Researcher: The target is a helix-turn-helix domain-containing protein from the Terrabacteria group.

Target sequence: MKNLNERLREVRKKLHLSQENVSKAIGINRTAIVEIENGRRKVSVDELAKFSELFRIPVDELMNGRANELPAQMFARSFGELDEADQREILNLIEFKKRMKEHTV

Starting minibinder: SSKEDEKILKELKDVQERLLALSIKTDSEDIFFSALMTAVRFLRARRIIKKNGSLSKKDADFYRFRIEAQNQYIAKIEAKLAQ

The predicted pose of the binder on its target:
């Protein structure tokens, strides 16, 4: 099980956000974000709430989840909030990508 | 405003389409995940506007932030492909 600092870093990378993007978005110094992600500095409760809001991932999932599952869980929550027609549009994109990969290989 | 909301929707759709095309060109699962997340954000923003009449300032700022970050990501991908 990975530590909170590793989960924060991996989620940020999966969302393709720079440390500077996060710094500007939540008002935490970029150096502090680097130190938090590397485990050299503890993240405060207030800072964790800001990460949670930015990533749209609940605090308890950031605290207790597996880093490699968090992006999929974020997608699943957002997908589940769509109506059926919009869900079908997303599923069509997935099917389109699968068909394109089969054609290429 | 209504025009600003329409701009956000248009930019989200543009980012989604560009990421999808790049994901196919590069065969990248990571780029495709970004395309999927952008598609979900577009559909959610559209639903919020339909239900509430407009995006709140907080939501609009969130979507603008994501658009900017994803445009930076796309620019990096395109720069690598041009090398």
């Amino acid at each position: 099980m990975k530590n909170l600092n590793e989960r924060l870093r991996e989620v940020r990378k999966k969302l393709h956000l720079s440390q500077e993007n996060v710094s500007k978005a939540i008002g935490i110094n970029r150096t502090a974000i680097v130190e938090i992600e590397n485990g050299r500095r503890k993240v405060s409760v207030d800072e964790l709430a800001k990460f949670s809001e930015l990533f749209r991932i609940p605090v308890d999932e950031l605290m207790n989840g597996r880093a490699n599952e968090l992006p999929a869980q974020m997608f699943a929550r957002s997908f589940g909030e769509l109506d059926e027609a919009d869900q079908r549009e997303i599923l069509n994109l997935i099917e389109f990508k699968k068909r394109m990969k089969e054609h290429t290989v | 405003s209504s025009k600003e909301d329409e701009k956000i929707l248009k930019e989200l759709k543009d980012v989604q389409e560009r990421l999808l095309a790049l994901s196919i060109k590069t065969d990248s699962e990571d780029i495709f995940f970004s395309a999927l997340m952008t598609a979900v954000r577009f559909l959610r923003a559209r639903r919020i506007i339909k239900k509430n009449g407009s995006l709140s300032k907080k939501d609009a700022d969130f979507y603008r932030f994501r658009i900017e970050a994803q445009n930076q990501y796309i620019a990096k991908i395109e720069a690598k492909l041009a090398q």

Modeller: Every structure and binding outcome discussed here is a computational prediction, not a measurement.

Researcher: What does F32->D + Q72->E do, in the binder's second and third helices?

Modeller: By the model, this mutant is about as likely to bind as the start, which remains the running best. Binder F32 lies against target L93, I94 and K97, and aspartate trades that packing for a salt bridge to K97. Binder E72 loses the glutamine's hydrogen bond to target N21. New contacts around the first helix, with target K97 and K101, may help offset the losses.

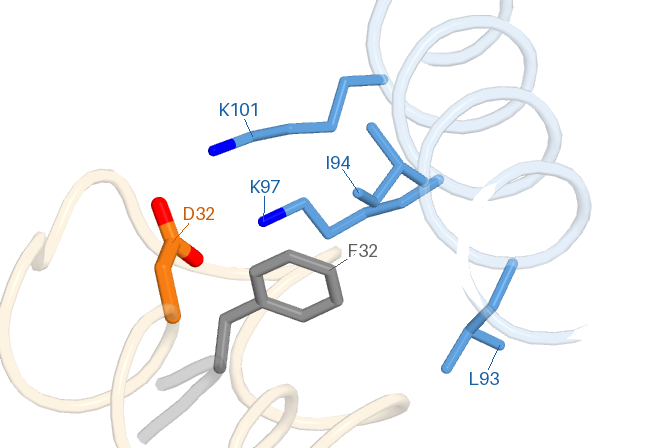
F32->D beside target L93, I94, K97 and K101, with the old side chain gray, the new one orange and target residues blue. Each close-up shows one of several predicted models, with close polar atoms joined by dashes; some don't hold up in repeat predictions, and the text doesn't count them.

Researcher: And R46->V + Y73->E?

Modeller: The model rates it less likely to bind. Valine at 46, in the second helix, cannot keep the salt bridge to target D86. Glutamate at 73, in the third, still rests against target H16 but loses the hydrogen bond. The missing charge pair is a plausible cost, though either swap could be responsible.

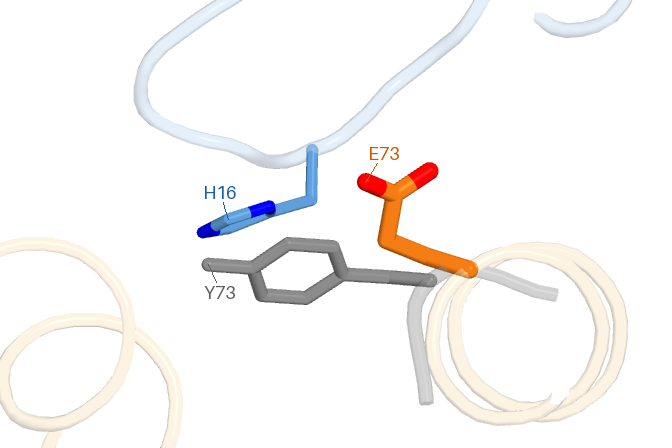
Binder Y73->E beside target H16.

Researcher: How about I24->M + D30->W, in the first and second helices?

Modeller: Binding is predicted to be far less likely. Methionine keeps the isoleucine's contacts with target F96 and M100. Tryptophan leans on target K14, but without the aspartate's salt bridge. Exchanging a small charged partner for a bulky ring may hurt, although this pair cannot separate the swaps.

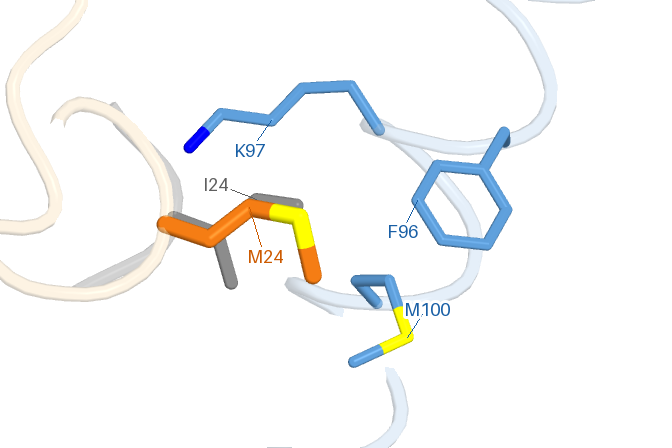
Binder I24->M with target F96, K97 and M100.

Researcher: What comes of M37->Q + Y73->F?

Modeller: The modelled chance of binding hardly moves. Binder M37, in the second helix, nestles against target M74 and F75, which the more polar glutamine only brushes. Phenylalanine at 73 keeps a ring against target H16 but lacks the hydroxyl for a hydrogen bond. Neither that bond nor the methionine's packing seems essential.

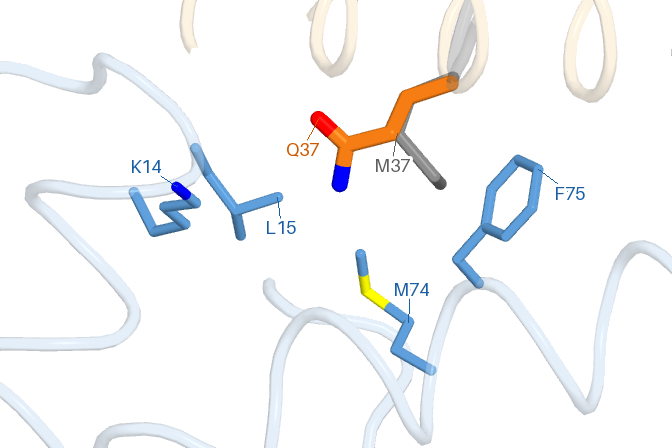
Binder M37->Q among target K14, L15, M74 and F75.

Researcher: What about D30->W + R66->L?

Modeller: This mutant is less likely to bind, by the model. Binder W30 contacts target K14 and H16, again without the salt bridge. In the third helix, binder R66 donates a hydrogen bond to the backbone of target L15, whereas leucine finds no lasting partner. Both mutants containing W30 fall behind, which casts suspicion on it without isolating it.

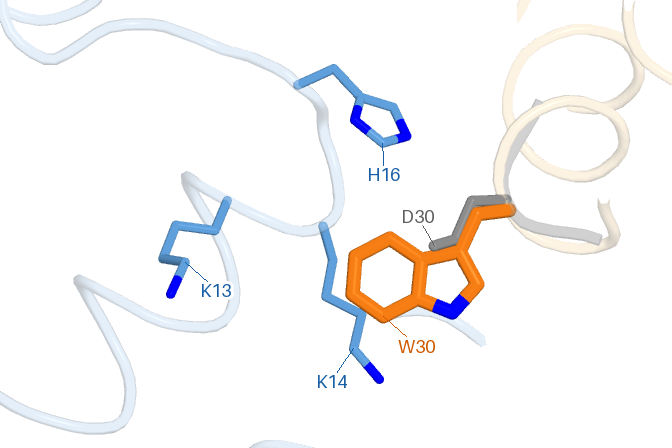
Binder D30->W near target K13, K14 and H16.

Researcher: What is the effect of V40->K, midway along the second helix?

Modeller: The design becomes far less likely to bind, by the model. Valine sits against target F75, S78 and I90, a largely hydrophobic patch. Lysine touches target S78 and L82 but lets go of F75 and I90, and binder D59 loses its salt bridge to target R56. A long, charged side chain is probably hard to accommodate in such greasy surroundings.

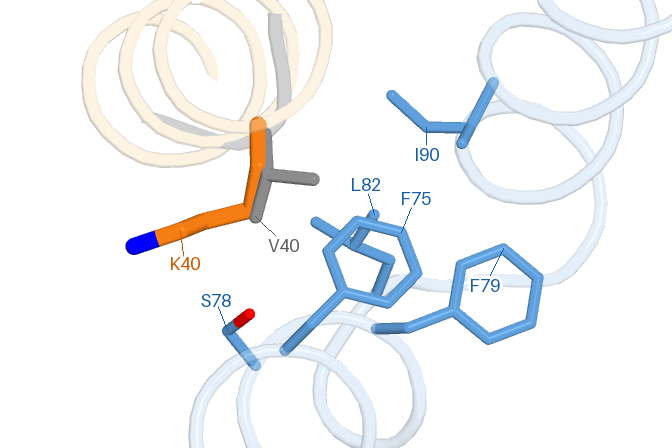
Binder V40->K among target F75, S78, F79, L82 and I90.

Researcher: How does E29->H + Y73->H compare?

Modeller: It comes out about level with the running best in predicted likelihood of binding. Binder position 29, early in the second helix, only grazes the target with either side chain. Histidine at 73 stays against target H16 without the tyrosine's hydrogen bond, while binder D30 picks up one to H16. Again the tyrosine's hydroxyl looks dispensable.

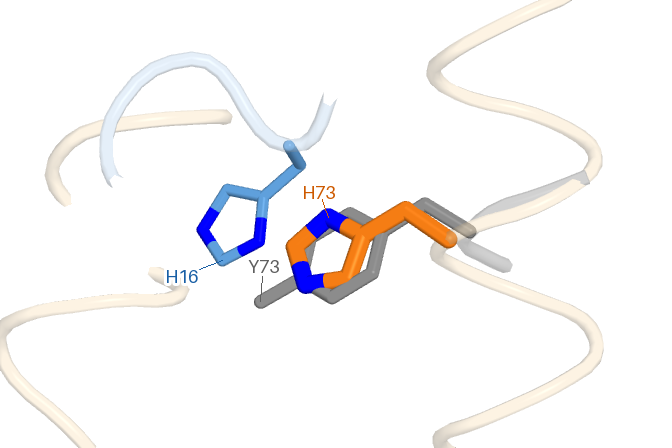
Binder Y73->H next to target H16.

Researcher: And S23->H + F33->L?

Modeller: The prediction makes binding less likely. Histidine at 23, in the first helix, gains packing against target K97. In the second helix, binder F33 spans target K14, P71 and F75, and leucine holds none of them steadily. Losing that patch with no replacement contact from position 33 may be the cost, but the histidine could also contribute.

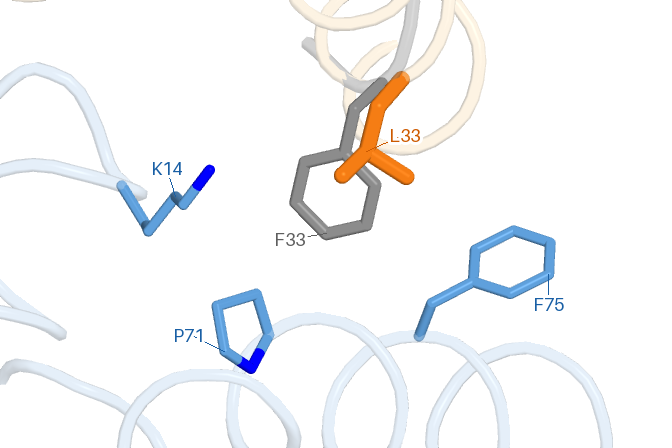
Binder F33->L with target K14, P71 and F75.

Researcher: What does I24->M do alone?

Modeller: It leaves the design about as likely to bind, according to the model. Both hydrophobic side chains cover target F96 and M100. That points to D30->W, alone or in combination with the methionine, as the source of the large drop when the two are paired.

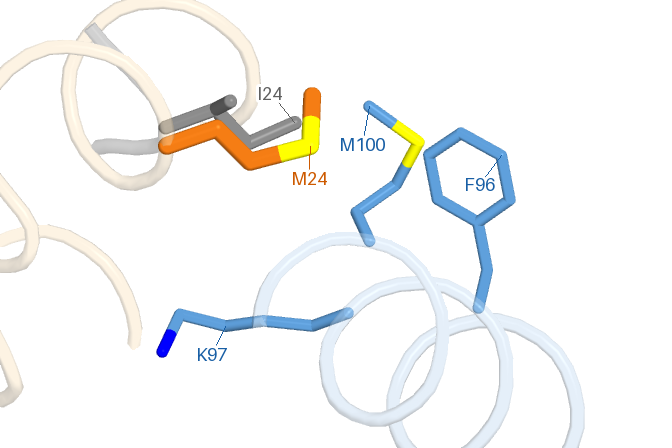
Binder I24->M beside target F96, K97 and M100.

Researcher: What happens with V40->A?

Modeller: The predicted likelihood of binding is much the same. Alanine gives up the valine's packing and only skims target S78, L82 and I90. Set beside the lysine result, this suggests that the site tolerates being underfilled far better than it tolerates added length and charge.

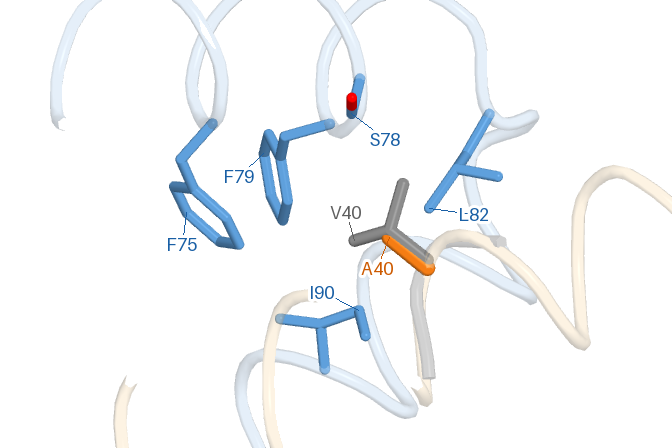
Binder V40->A with target F75, S78, F79, L82 and I90.

Researcher: Where does A39->R + N71->Q land?

Modeller: Close to the running best, with no clear change in the modelled chance of binding. From the second helix, arginine reaches target I90 and L93, which alanine hardly meets, and forms a salt bridge with target E89. Binder R47 meanwhile loses its bridge to target D83, so gains and losses may cancel. Position 71, in the third helix, has no lasting target contact either way.

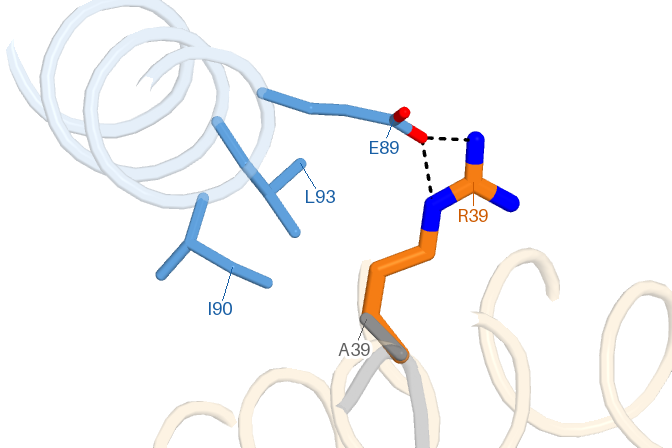
Binder A39->R near target E89, I90 and L93.

Researcher: And R47->A, further along the second helix?

Modeller: The model finds it neither more nor less likely to bind. Alanine loses the salt bridge to target D83 and puts nothing in its place, so that charge pair appears to contribute little. The starting design is still the running best.

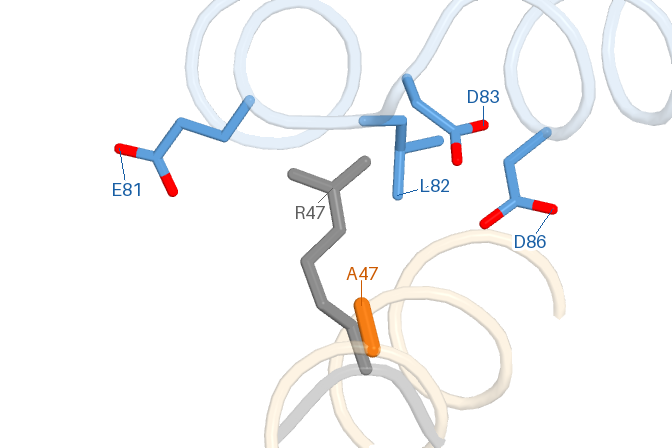
Binder R47->A near target E81, L82, D83 and D86.

Researcher: What does F65->I do in the third helix?

Modeller: This mutant is more likely to bind, by the model, and becomes the running best. Phenylalanine lies across target L17, N21, A25 and L54, while the smaller, branched isoleucine rests on target K24 and A25. Its neighbours gain contacts: binder E68 forms a salt bridge with target K24, and binder A69 meets target L17. Removing the ring may let this helix settle more closely. The gain comes despite binder R44 and R47 losing their bridges to target E81 and D83.

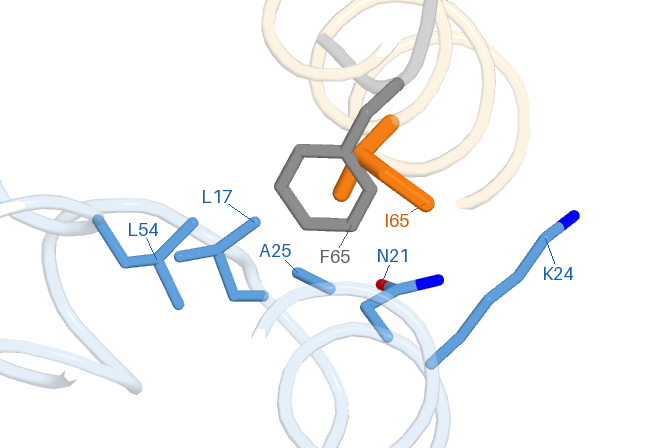
Binder F65->I among target L17, N21, K24, A25 and L54.

Researcher: With I65 carried forward, how does R47->K fare?

Modeller: Binding is predicted to be about equally likely. In this design the arginine only grazes target D83, and lysine likewise just brushes target E81 and D83. Binder R44 regains its bridge to E81 without a clear benefit. As with alanine, position 47 seems undemanding.

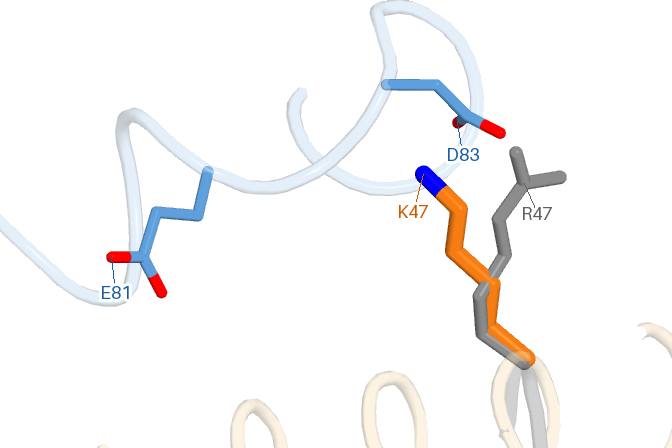
Binder R47->K beside target E81 and D83.

Researcher: What about D27->F + A69->H?

Modeller: By the model, it is far less likely to bind. Position 27, in a binder loop, makes only glancing contact before and after. Histidine at 69 keeps the contact with target L17 and adds packing and a hydrogen bond with target N21. However, binder E68 loses its bridge to target K24, and binder R66 loses the backbone hydrogen bond it makes to target L54 in the running best. A larger residue at 69 may displace the third helix, though the loop swap could share the blame.

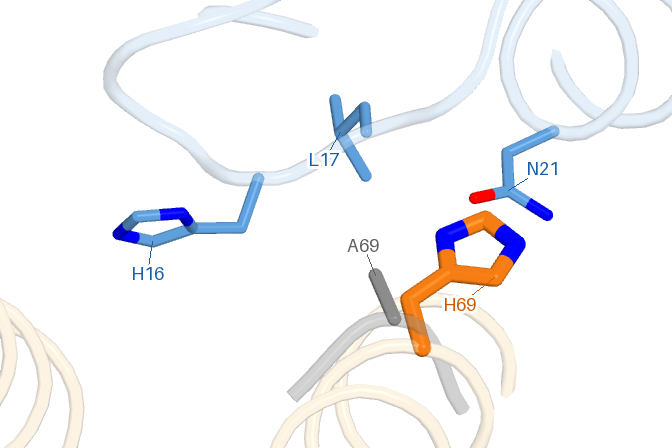
Binder A69->H with target H16, L17 and N21.

Researcher: What comes of E29->L?

Modeller: The computed chance of binding holds steady. Neither glutamate nor leucine keeps hold of the target from this spot in the second helix, which may be why removing the charge matters so little.

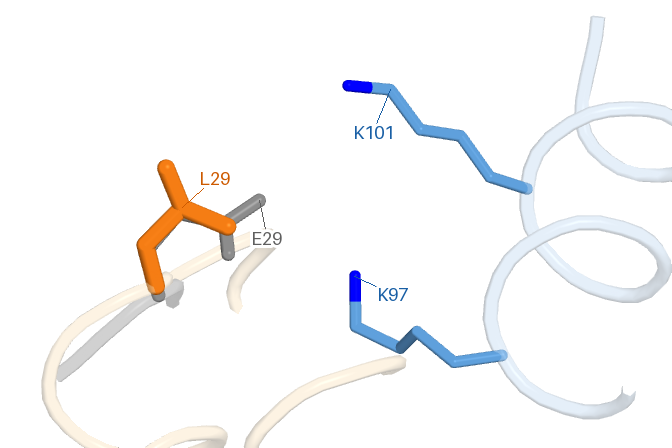
Binder E29->L near target K97 and K101.

Researcher: And F33->D?

Modeller: The model puts it about as likely to bind as the running best. The ring's packing against target K14, P71 and F75 gives way to a salt bridge with K14. That bridge may compensate in a way the earlier leucine cannot, so an aromatic residue does not look obligatory here. Elsewhere, binder R46 loses a bridge to target E89, and binder Y73 its hydrogen bond to target H16.

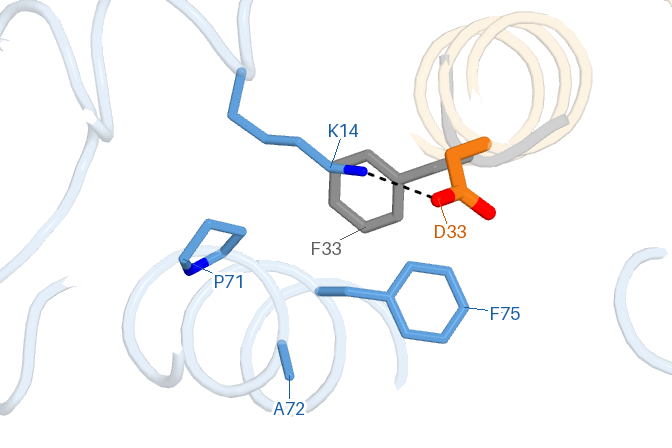
Binder F33->D with target K14, P71, A72 and F75.

Researcher: How does F62->Y + R66->F compare, with both swaps in the third helix?

Modeller: Binding becomes more likely, by the model, and this mutant takes over as the running best. Tyrosine at 62 lies against target R56 as phenylalanine does. At 66, a hydrogen bond to the backbone of target L54 is replaced by a ring packed against target L17 and L54, and binder R44 also recovers its bridge to target E81. Covering those two leucines is a plausible source of the gain. Leucine at 66 makes no such contact in the earlier mutant, so the ring's size or its new neighbours may matter, but neither swap is tested alone.

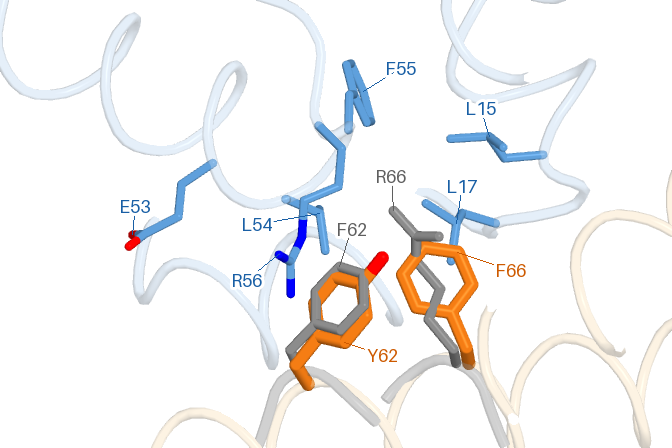
Binder R66->F and F62->Y with target L15, L17, E53, L54, F55 and R56.

Researcher: On that design, what does F32->Y do?

Modeller: It makes little difference to the predicted likelihood of binding. Phenylalanine touches target I94 and K97, while the more polar tyrosine keeps only K97, and binder F33 loses contact with target M74. Together with the aspartate result, this suggests some freedom at position 32. The running best keeps F32.

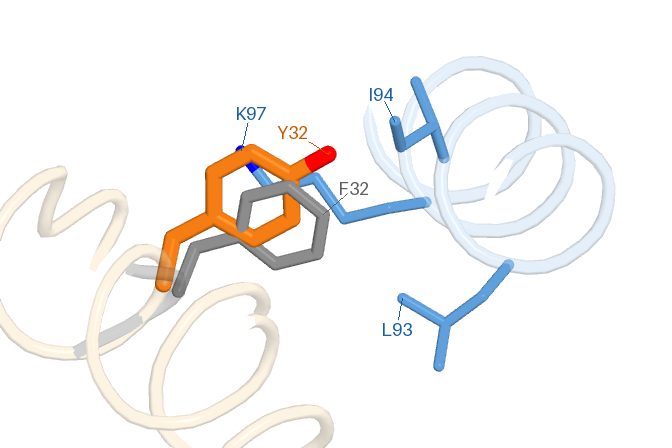
Binder F32->Y beside target L93, I94 and K97.

Researcher: Which design is best overall?

Modeller: The one carrying F62->Y + F65->I + R66->F. By the model it is far more likely to bind than the start, and its interface is predicted with confidence.

Final minibinder: SSKEDEKILKELKDVQERLLALSIKTDSEDIFFSALMTAVRFLRARRIIKKNGSLSKKDADYYRIFIEAQNQYIAKIEAKLAQ

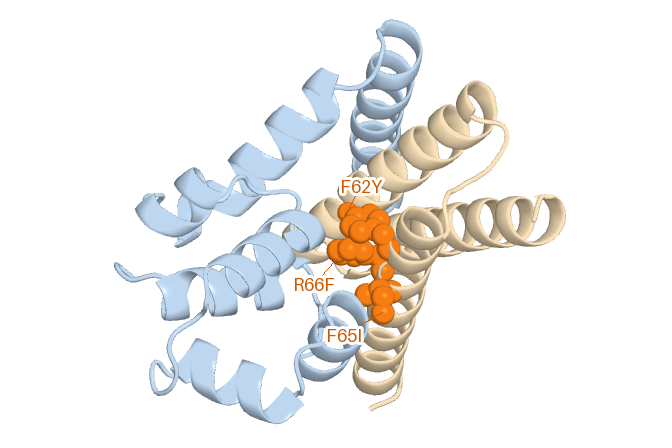
The whole final complex, with the target pale blue, the binder pale orange and the changed side chains Y62, I65 and F66 as orange spheres.

Researcher: What does this target want from a binder?

Modeller: The predictions favor two hydrophobic contact areas edged with charge pairs. In the binder's second helix, F32, F33, L36, M37, V40 and L43 cover the surface around target M74, F75, L82, I90 and I94, with L20 and I24 of the first helix alongside. Several of these tolerate polar swaps, but position 40 does best small and uncharged, as valine or alanine.

The predicted gains lie in the third helix: isoleucine at 65 against target K24 and A25, and phenylalanine at 66 over target L17 and L54, together with tyrosine at 62 against target R56. Alanine suits 69, and tyrosine, phenylalanine or histidine serves at 73, beside target H16. Among the charges, the predictions favor keeping binder D30 opposite target K14 and binder R46 opposite target D86, while positions 29 and 47 are permissive.

They argue most directly against lysine at 40. Tryptophan at 30, leucine at 33, valine at 46, histidine at 69 and glutamate at 73 also look best avoided, though each appears only alongside another swap that may share the cost.